A leucine on a loop of the Chloroflexota CRISPR-associated exonuclease Cas4 is the landmark of this site, with side chains from both chains of an antibody Fv gathered around it. Every structure here is computed, as is every effect on binding, and nothing has been measured.

Target: MTNWLVEVTDLKQYTCCPRIVFYRYCLPTIRPLTFLMEEGIRRHEEEEDREERRSLRHYQLEEGERYFHVALQSERLGLTARIDLAIVTPSRTALGAEAIVVEYKDSEQKAGAHFKLQLAAYALLLEEAWNIPVKRGFIYSIPQRRAEAVVITPLLRKKVVQTVSHIRHLVQRQEMPDPTSAQGRCATCEFRRFCNDVV

Starting Fv: VH: EVKLVESGGGLVKPGGSLKLSCAASGFTISRYPMSWVRQTADKRLEWVASILNFGFKYYSGSVKGRFTISRDIARNILYLQMSSLRSEDTAMYYCARYDVLRLRSEHWGQGTLVTVSS VL: DVVVTQTPLSLPVSLGDQASISCRSSEVIPEDDGDYDLEWYLQKPGQSPKLLIYKASDRRPGVPDRFSGSGSGTDFTLKISRVEAEDLGVYYCFDYSNRDAKFGGGTKLEIK

Predicted structure:
Amino acid sequence: MTNWLVEVTDLKQYTCCPRIVFYRYCLPTIRPLTFLMEEGIRRHEEEEDREERRSLRHYQLEEGERYFHVALQSERLGLTARIDLAIVTPSRTALGAEAIVVEYKDSEQKAGAHFKLQLAAYALLLEEAWNIPVKRGFIYSIPQRRAEAVVITPLLRKKVVQTVSHIRHLVQRQEMPDPTSAQGRCATCEFRRFCNDVV
Amino acid sequence: EVKLVESGGGLVKPGGSLKLSCAASGFTISRYPMSWVRQTADKRLEWVASILNFGFKYYSGSVKGRFTISRDIARNILYLQMSSLRSEDTAMYYCARYDVLRLRSEHWGQGTLVTVSS
Amino acid sequence: DVVVTQTPLSLPVSLGDQASISCRSSEVIPEDDGDYDLEWYLQKPGQSPKLLIYKASDRRPGVPDRFSGSGSGTDFTLKISRVEAEDLGVYYCFDYSNRDAKFGGGTKLEIK
Repeated sequence: MTNWLVEVTDLKQYTCCPRIVFYRYCLPTIRPLTFLMEEGIRRHEEEEDREERRSLRHYQLEEGERYFHVALQSERLGLTARIDLAIVTPSRTALGAEAIVVEYKDSEQKAGAHFKLQLAAYALLLEEAWNIPVKRGFIYSIPQRRAEAVVITPLLRKKVVQTVSHIRHLVQRQEMPDPTSAQGRCATCEFRRFCNDVV
Repeated sequence: EVKLVESGGGLVKPGGSLKLSCAASGFTISRYPMSWVRQTADKRLEWVASILNFGFKYYSGSVKGRFTISRDIARNILYLQMSSLRSEDTAMYYCARYDVLRLRSEHWGQGTLVTVSS
Repeated sequence: DVVVTQTPLSLPVSLGDQASISCRSSEVIPEDDGDYDLEWYLQKPGQSPKLLIYKASDRRPGVPDRFSGSGSGTDFTLKISRVEAEDLGVYYCFDYSNRDAKFGGGTKLEIK
């Protein structure tokens, strides 16, 4: 069986605008600039060096073990991802541990729904692979040097599963979806010129 | 099928040492919290030690400093190294697995008897 | 040190009776999203203990609904609505809400 896996970054992009995912999979000749991707990767590597020295209290933890670049995939979830940072911490009990997931960002703005969905997808993957509960995650703003806590709620978990299904349906049908209702996002969208029906 | 088989029990004099083993099959021991629990002749149960998914270790106050929990992940074996044994350590020793995410099953072995006597 | 006290130590019953077993911890067992780190086990002669109830109130799959767990704070209860012969044995509560995990002393459920 040759099932492809949805990349978790596509869940984030789908939440921003479903057409971004459509262009990625259905019109593959349209591609973002590789230089911008390489620059983001380099900044994350530099931030990881700083992370090794960072207090765990940024993540509301007193102790824990850091794991960088956690590559996971799941046939059951239909997802694949590379998690920037996972931290394993002992729980309050003799029988349990907890993990948190961390995503770095280069923005000073508060994390939107798309980042929260991304963290929830990471949580589902990590729970399956490591058999450890993941109840929360953090979006770490590199410029602000500050982490924003995100609770991984049952609703977010359900939305991950639903969004994977929507993306797979979109790709299977090869039909251009309606654009995002948040059309302010279109001003900075790399695909704007291919969307003849947005204002 | 999950299976846990303890071994290494026996008769030992006070102050002696003994190493218990728990062979696990049907799952990977590094994915679950693993514990040792003992039962004395009066049927009281006592949690002894735990080793968690990522190697964090905890001990009951009665054995801390004398017992060491460990595991061999490659061989899928849990260990309990017992030192400075006392007569009150006489018990049937069980290993047990706790399934944190499923919350609907746990598994115990059949036990191995440790007798500490002069 | 956490102390977990079970009462009664022996509970003689007739088949079909209701049975009630009490478990008290010397420290408050905190609630985590409606869940408690408190379990109930049954040990039959010649067997290892087997889990009946987890999270103080949730039955393990396959456990009959005549078993129910309840409680909060320091006081927890296991009830059996109609005792059957297969229910006989020794019951233990297990408080693992902190890193000093403790079993209760046990309650022997036996025929009068």

Numbering runs sequentially along each chain. The leucine is the target's Leu95, in a loop running from Ser91 to Gly96, and the Fv also covers the target's Asn131, Ile132 and Pro133. Each mutant is compared with the baseline, the best design so far.

## Light R99K

Light Arg99, in CDR-L3, forms a salt bridge with the target's Glu63, hydrogen-bonds to the backbone of Ser91 and Arg92, and rests against Thr93. Swapped into the baseline, R99K impairs predicted binding. The mutant cannot be placed reliably, so its contacts are unknown. Lysine keeps the charge, which suggests that arginine's reach and branched hydrogen-bonding head matter.

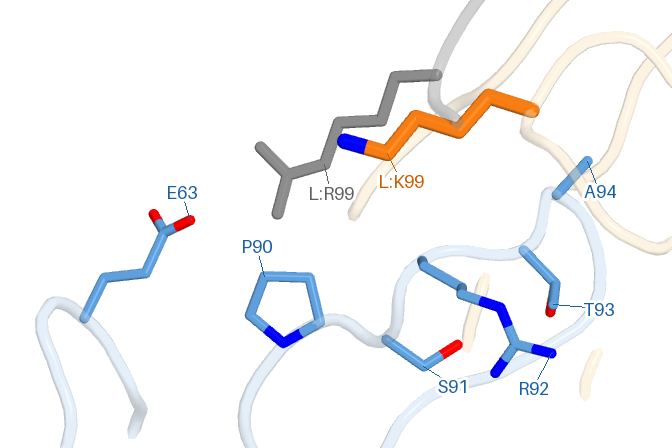
Light R99K near the target's Glu63 and Ser91 to Thr93, with the old side chain gray, the new one orange and target residues blue. Here and below, any dashes link polar atoms that lie close in one sampled model; the text goes by what most predictions agree on, which may be fewer bonds.

## Heavy L101V

Heavy Leu101, in CDR-H3, lies against the target's Asn131 and Pro133. The way I see it, L101V is a predicted loss for binding. No dependable pose emerges, but valine is shorter and branches closer to the backbone, so it may not reach this surface.

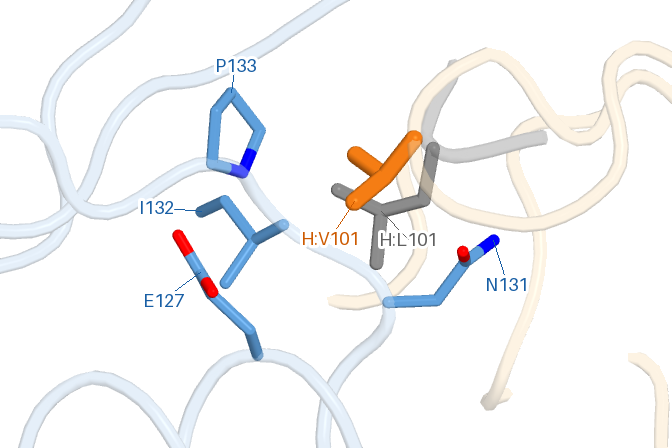
Heavy L101V beside the target's Asn131, Ile132 and Pro133.

## Heavy Y32I

Heavy Tyr32, in CDR-H1, only grazes the target's Asn131. The Y32I mutant underperforms the baseline in the prediction. Its placement is uncertain, and such a faint contact hardly explains the loss. Perhaps the ring supports the antibody's own loops.

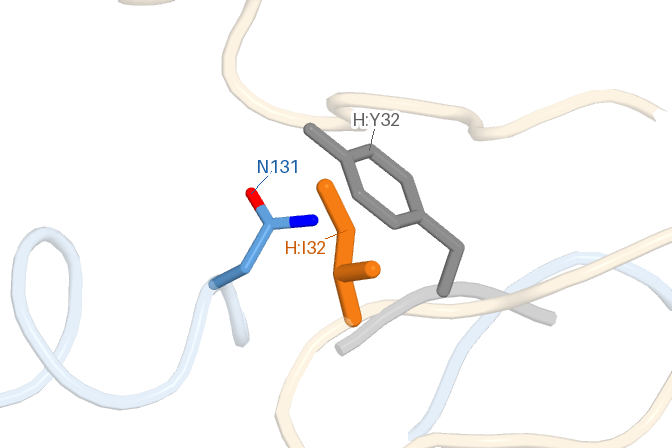
Heavy Y32I with the target's Asn131.

## Light R99W

This edit puts tryptophan in place of light Arg99, the partner of the target's Glu63 and Ser91 to Thr93. What R99W does to predicted binding is reduce it sharply. There is no trustworthy pose to inspect. I suspect that a rigid, uncharged ring preserves even less of arginine's polar network than lysine does.

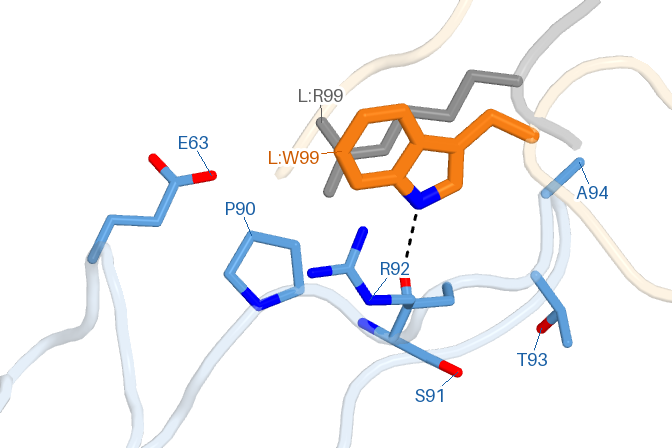
Light R99W near the target's Glu63 and Pro90 to Ala94.

## Light N98P

Light Asn98, in CDR-L3, brushes the target's Arg92, Thr93 and Ala94. With N98P in place, the target is predicted to be engaged far worse than by the baseline. The binding geometry is unresolved. Proline removes a backbone NH and restricts the chain, which could distort the loop that presents light Arg99.

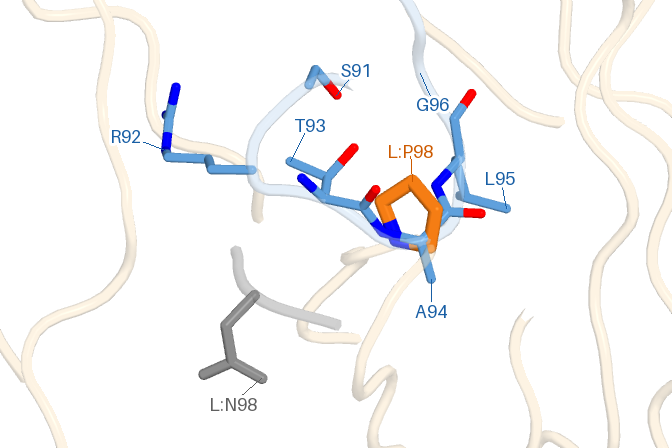
Light N98P, laid onto the earlier design's pose, beside the target's Ser91 to Gly96.

## Heavy L101Y

Here tyrosine replaces heavy Leu101 against the target's Asn131 and Pro133. L101Y is expected to lower affinity. This mutant also lacks a reliable pose. Since both a smaller and a larger residue do worse, leucine's size and shape probably suit the spot.

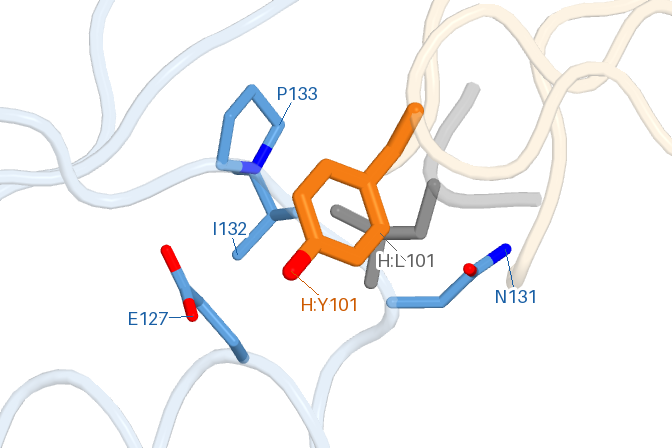
Heavy L101Y beside the target's Asn131, Ile132 and Pro133.

## Heavy S35Y

Heavy Ser35, in CDR-H1, scarcely reaches the target's Leu95. Introduced into the baseline, S35Y boosts predicted binding and is carried forward. The tyrosine now sits against Leu95. Its ring probably fills space that serine leaves open, burying more of the hydrophobic side chain.

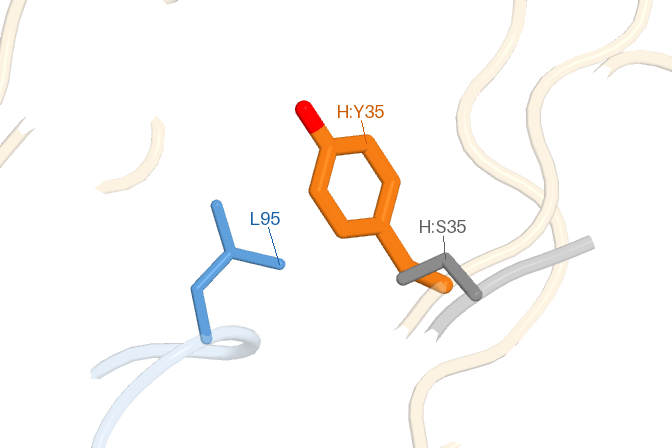
Heavy S35Y with the target's Leu95.

## Heavy V100Q

In the new baseline, heavy Val100 of CDR-H3 contacts the target's Ile132 and Pro133. I read V100Q as a predicted gain, and it is kept. Glutamine retains those contacts and adds hydrogen bonds to the backbone of the target's Ala97 and Asn131, while heavy Arg31 settles against Asn131. The likely benefit is an amide that links the two stretches of the site, which valine cannot do.

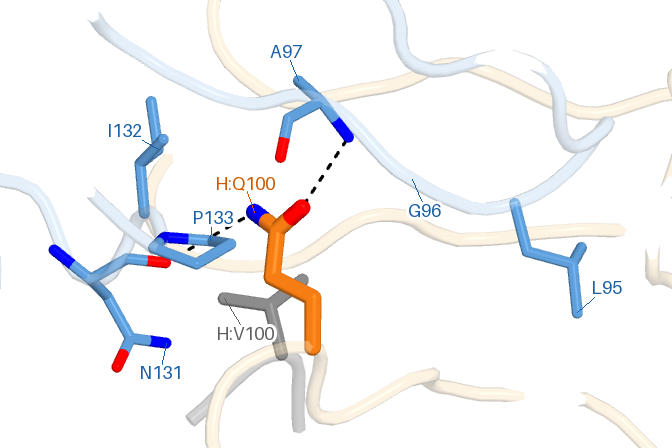
Heavy V100Q among the target's Ala97, Asn131, Ile132 and Pro133.

## Heavy Y32F

This edit removes the hydroxyl from heavy Tyr32, which still just skims the target's Asn131. Y32F roughly matches the baseline in the prediction and is not adopted. Phenylalanine makes the same faint contact. The hydroxyl appears dispensable, and the earlier loss with isoleucine may reflect the missing ring.

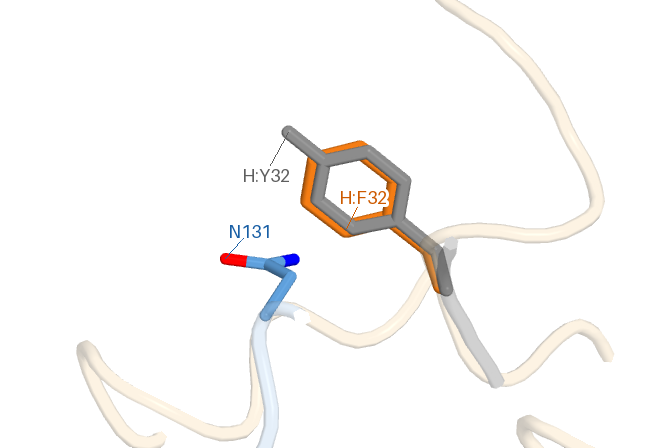
Heavy Y32F with the target's Asn131.

## Heavy L52A

Heavy Leu52, in CDR-H2, leans on the target's Leu95. L52A improves predicted binding and joins the baseline. Alanine contacts the target's Gly96 instead, as does heavy Pro33, while heavy Ser50 meets Leu95 and heavy Phe56 reaches Ala97. Less bulk seems to let the target loop nestle closer.

There are costs: heavy Gln100 leaves the target's Ile132, light Phe94 leaves Leu95, and light Arg99 loses its salt bridge with Glu63. That bridge therefore seems not to be essential, and the arginine's value may lie more in its grip on the target backbone.

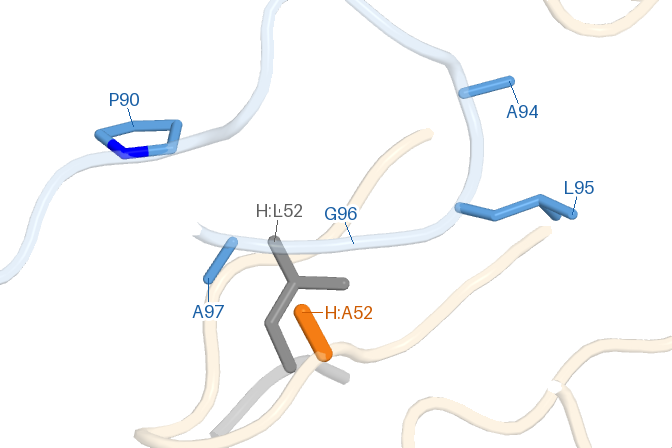
Heavy L52A beside the target's Leu95, Gly96 and Ala97.

## Heavy K57T

Heavy Lys57, in CDR-H2, has no lasting contact with the target. With K57T, the modelled target is engaged about as well as before, and the baseline stays. Threonine makes no steady contact either, so this side chain probably points away from the interface.

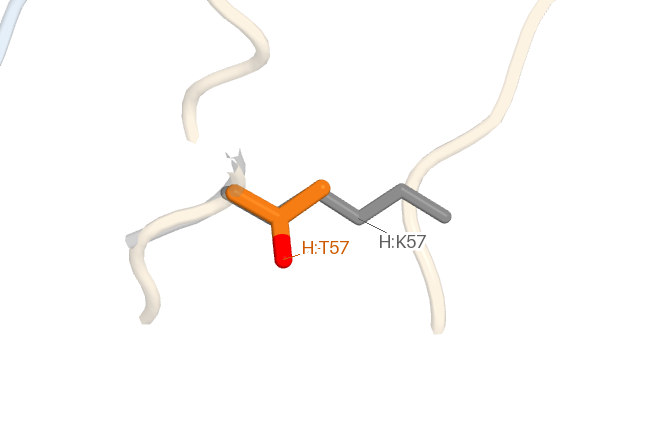
Heavy K57T, with no target residue close enough to draw.

## Light D37P

Light Asp37, in CDR-L1, formed a salt bridge with the target's Arg92 at the start but now only brushes Thr93. D37P is expected to leave affinity essentially intact and is not kept. Proline has no steady target contact. Heavy Pro33 and Ser50 slip off the target's Leu95, and light Arg99 no longer rests against Arg92. Apparently these contacts, and the aspartate itself, contribute little by now.

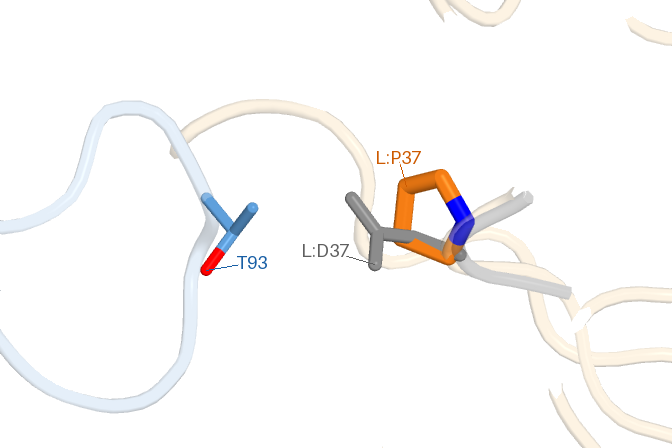
Light D37P with the target's Thr93.

## Heavy R104E

Heavy Arg104, in CDR-H3, makes no persistent contact with the target. Swapped into the baseline, R104E does not appreciably alter predicted binding and is left out. Glutamate also stays clear, which probably explains why reversing the charge is tolerated.

Elsewhere, heavy Gln100 gains contact with the target's Gly96 but loses its hydrogen bond to Asn131. Light Phe94 meets the target's Leu95 as heavy Ser50 leaves it, and light Asp32 sits less closely against Lys135.

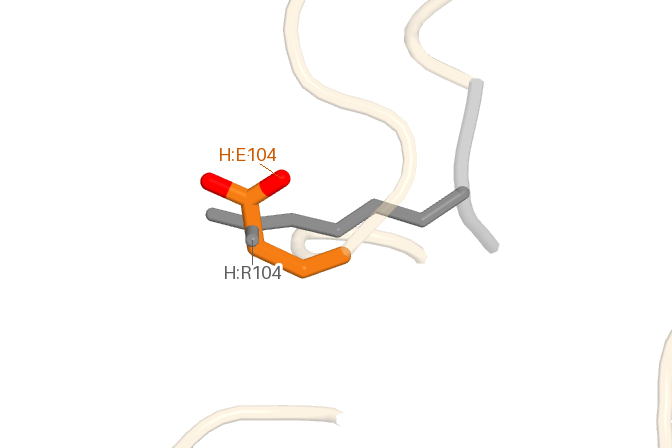
Heavy R104E, with no target residue close enough to draw.

## Heavy Y32W

Tryptophan now replaces heavy Tyr32 at its glancing contact with the target's Asn131. To my eye, Y32W is a non-event for predicted binding, and the baseline stands. The larger ring still only grazes Asn131, and heavy Pro33 loses contact with the target's Leu95. All three aromatics serve while isoleucine does not, which fits a supporting role for a ring, although isoleucine was tested on an earlier baseline.

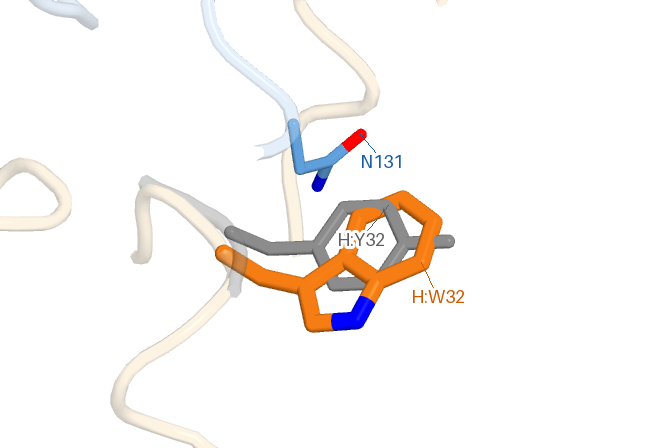
Heavy Y32W with the target's Asn131.

## Light S97H

Light Ser97, in CDR-L3, lightly touches the target's Arg92 and Thr93. The S97H mutant is computed to be about level with the baseline and is not retained. Histidine touches the same residues just as lightly, so its extra bulk seems to find no use. Light Phe94 takes up contact with the target's Leu95, heavy Ser50 gives it up, and light Asp32 eases away from Lys135.

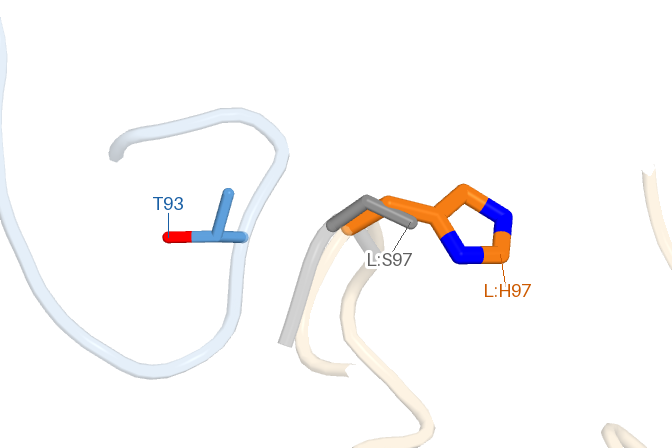
Light S97H with the target's Thr93.

## Heavy S105T

Heavy Ser105, in CDR-H3, is in marginal contact with the target's Leu95. What S105T does to predicted binding is essentially nothing, so the baseline remains. Threonine has no steady target contact, heavy Pro33 and Ser50 come off Leu95, and light Arg99 loses its backbone hydrogen bond to the target's Arg92. The contacts alone do not explain why these losses are tolerated.

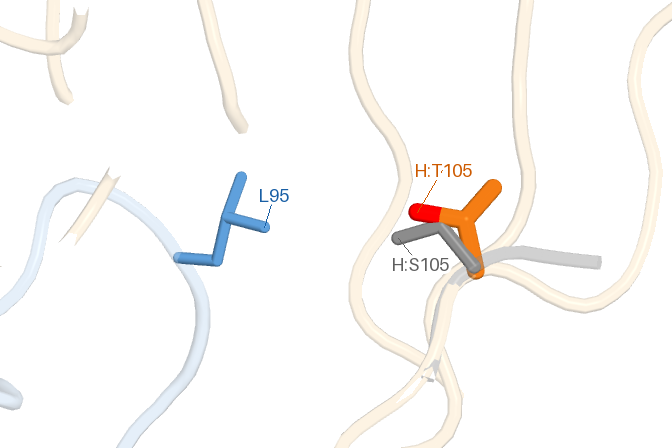
Heavy S105T with the target's Leu95.

## What this target wants

The best design carries heavy S35Y, V100Q and L52A. It is predicted to bind far better than the starting Fv, with a confidently modelled interface.

Final Fv: VH: EVKLVESGGGLVKPGGSLKLSCAASGFTISRYPMYWVRQTADKRLEWVASIANFGFKYYSGSVKGRFTISRDIARNILYLQMSSLRSEDTAMYYCARYDQLRLRSEHWGQGTLVTVSS VL: DVVVTQTPLSLPVSLGDQASISCRSSEVIPEDDGDYDLEWYLQKPGQSPKLLIYKASDRRPGVPDRFSGSGSGTDFTLKISRVEAEDLGVYYCFDYSNRDAKFGGGTKLEIK

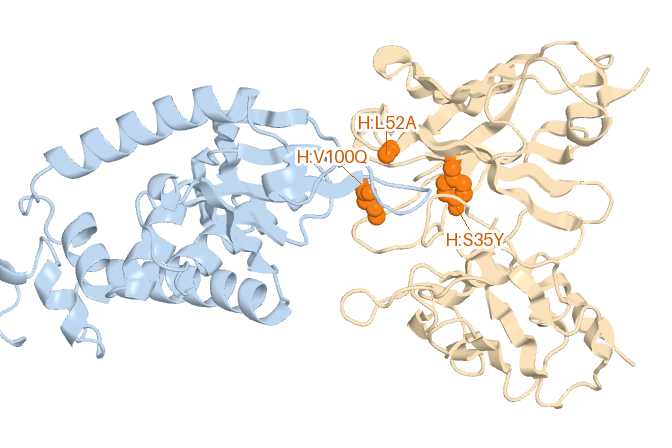
The whole final complex, with the target pale blue, the binder pale orange and the side chains that differ from the start as orange spheres.

The predictions favor aromatic rings around the target's Leu95, supplied by heavy Tyr35, heavy Tyr98 and light Tyr96, and a small residue at heavy 52 opposite Gly96. They also favor polar groups that meet the target backbone: glutamine at heavy 100 for Ala97 and Asn131, and arginine at light 99 for Ser91 to Thr93. Light Asn98 adds a backbone hydrogen bond to the target's Ala94. Leucine is preferred at heavy 101, against the target's Asn131 to Pro133, and an aromatic at heavy 32.

Other contacts carry the modelled interface but were never tested by an edit. Heavy Phe54 covers the target's Tyr67, Val88, Trp130 and Ile132, and heavy Phe56 covers Val88 to Pro90. Heavy Arg31, Ser50, Asn53 and Tyr58 hydrogen-bond to the target backbone, and light Asp32 pairs with the target's Lys135.

The predictions argue most strongly against tryptophan at light 99 and proline at light 98, and also against lysine at light 99, valine or tyrosine at heavy 101, and isoleucine at heavy 32. The edits tried at heavy 57, 104 and 105 and light 37 and 97 make little predicted difference.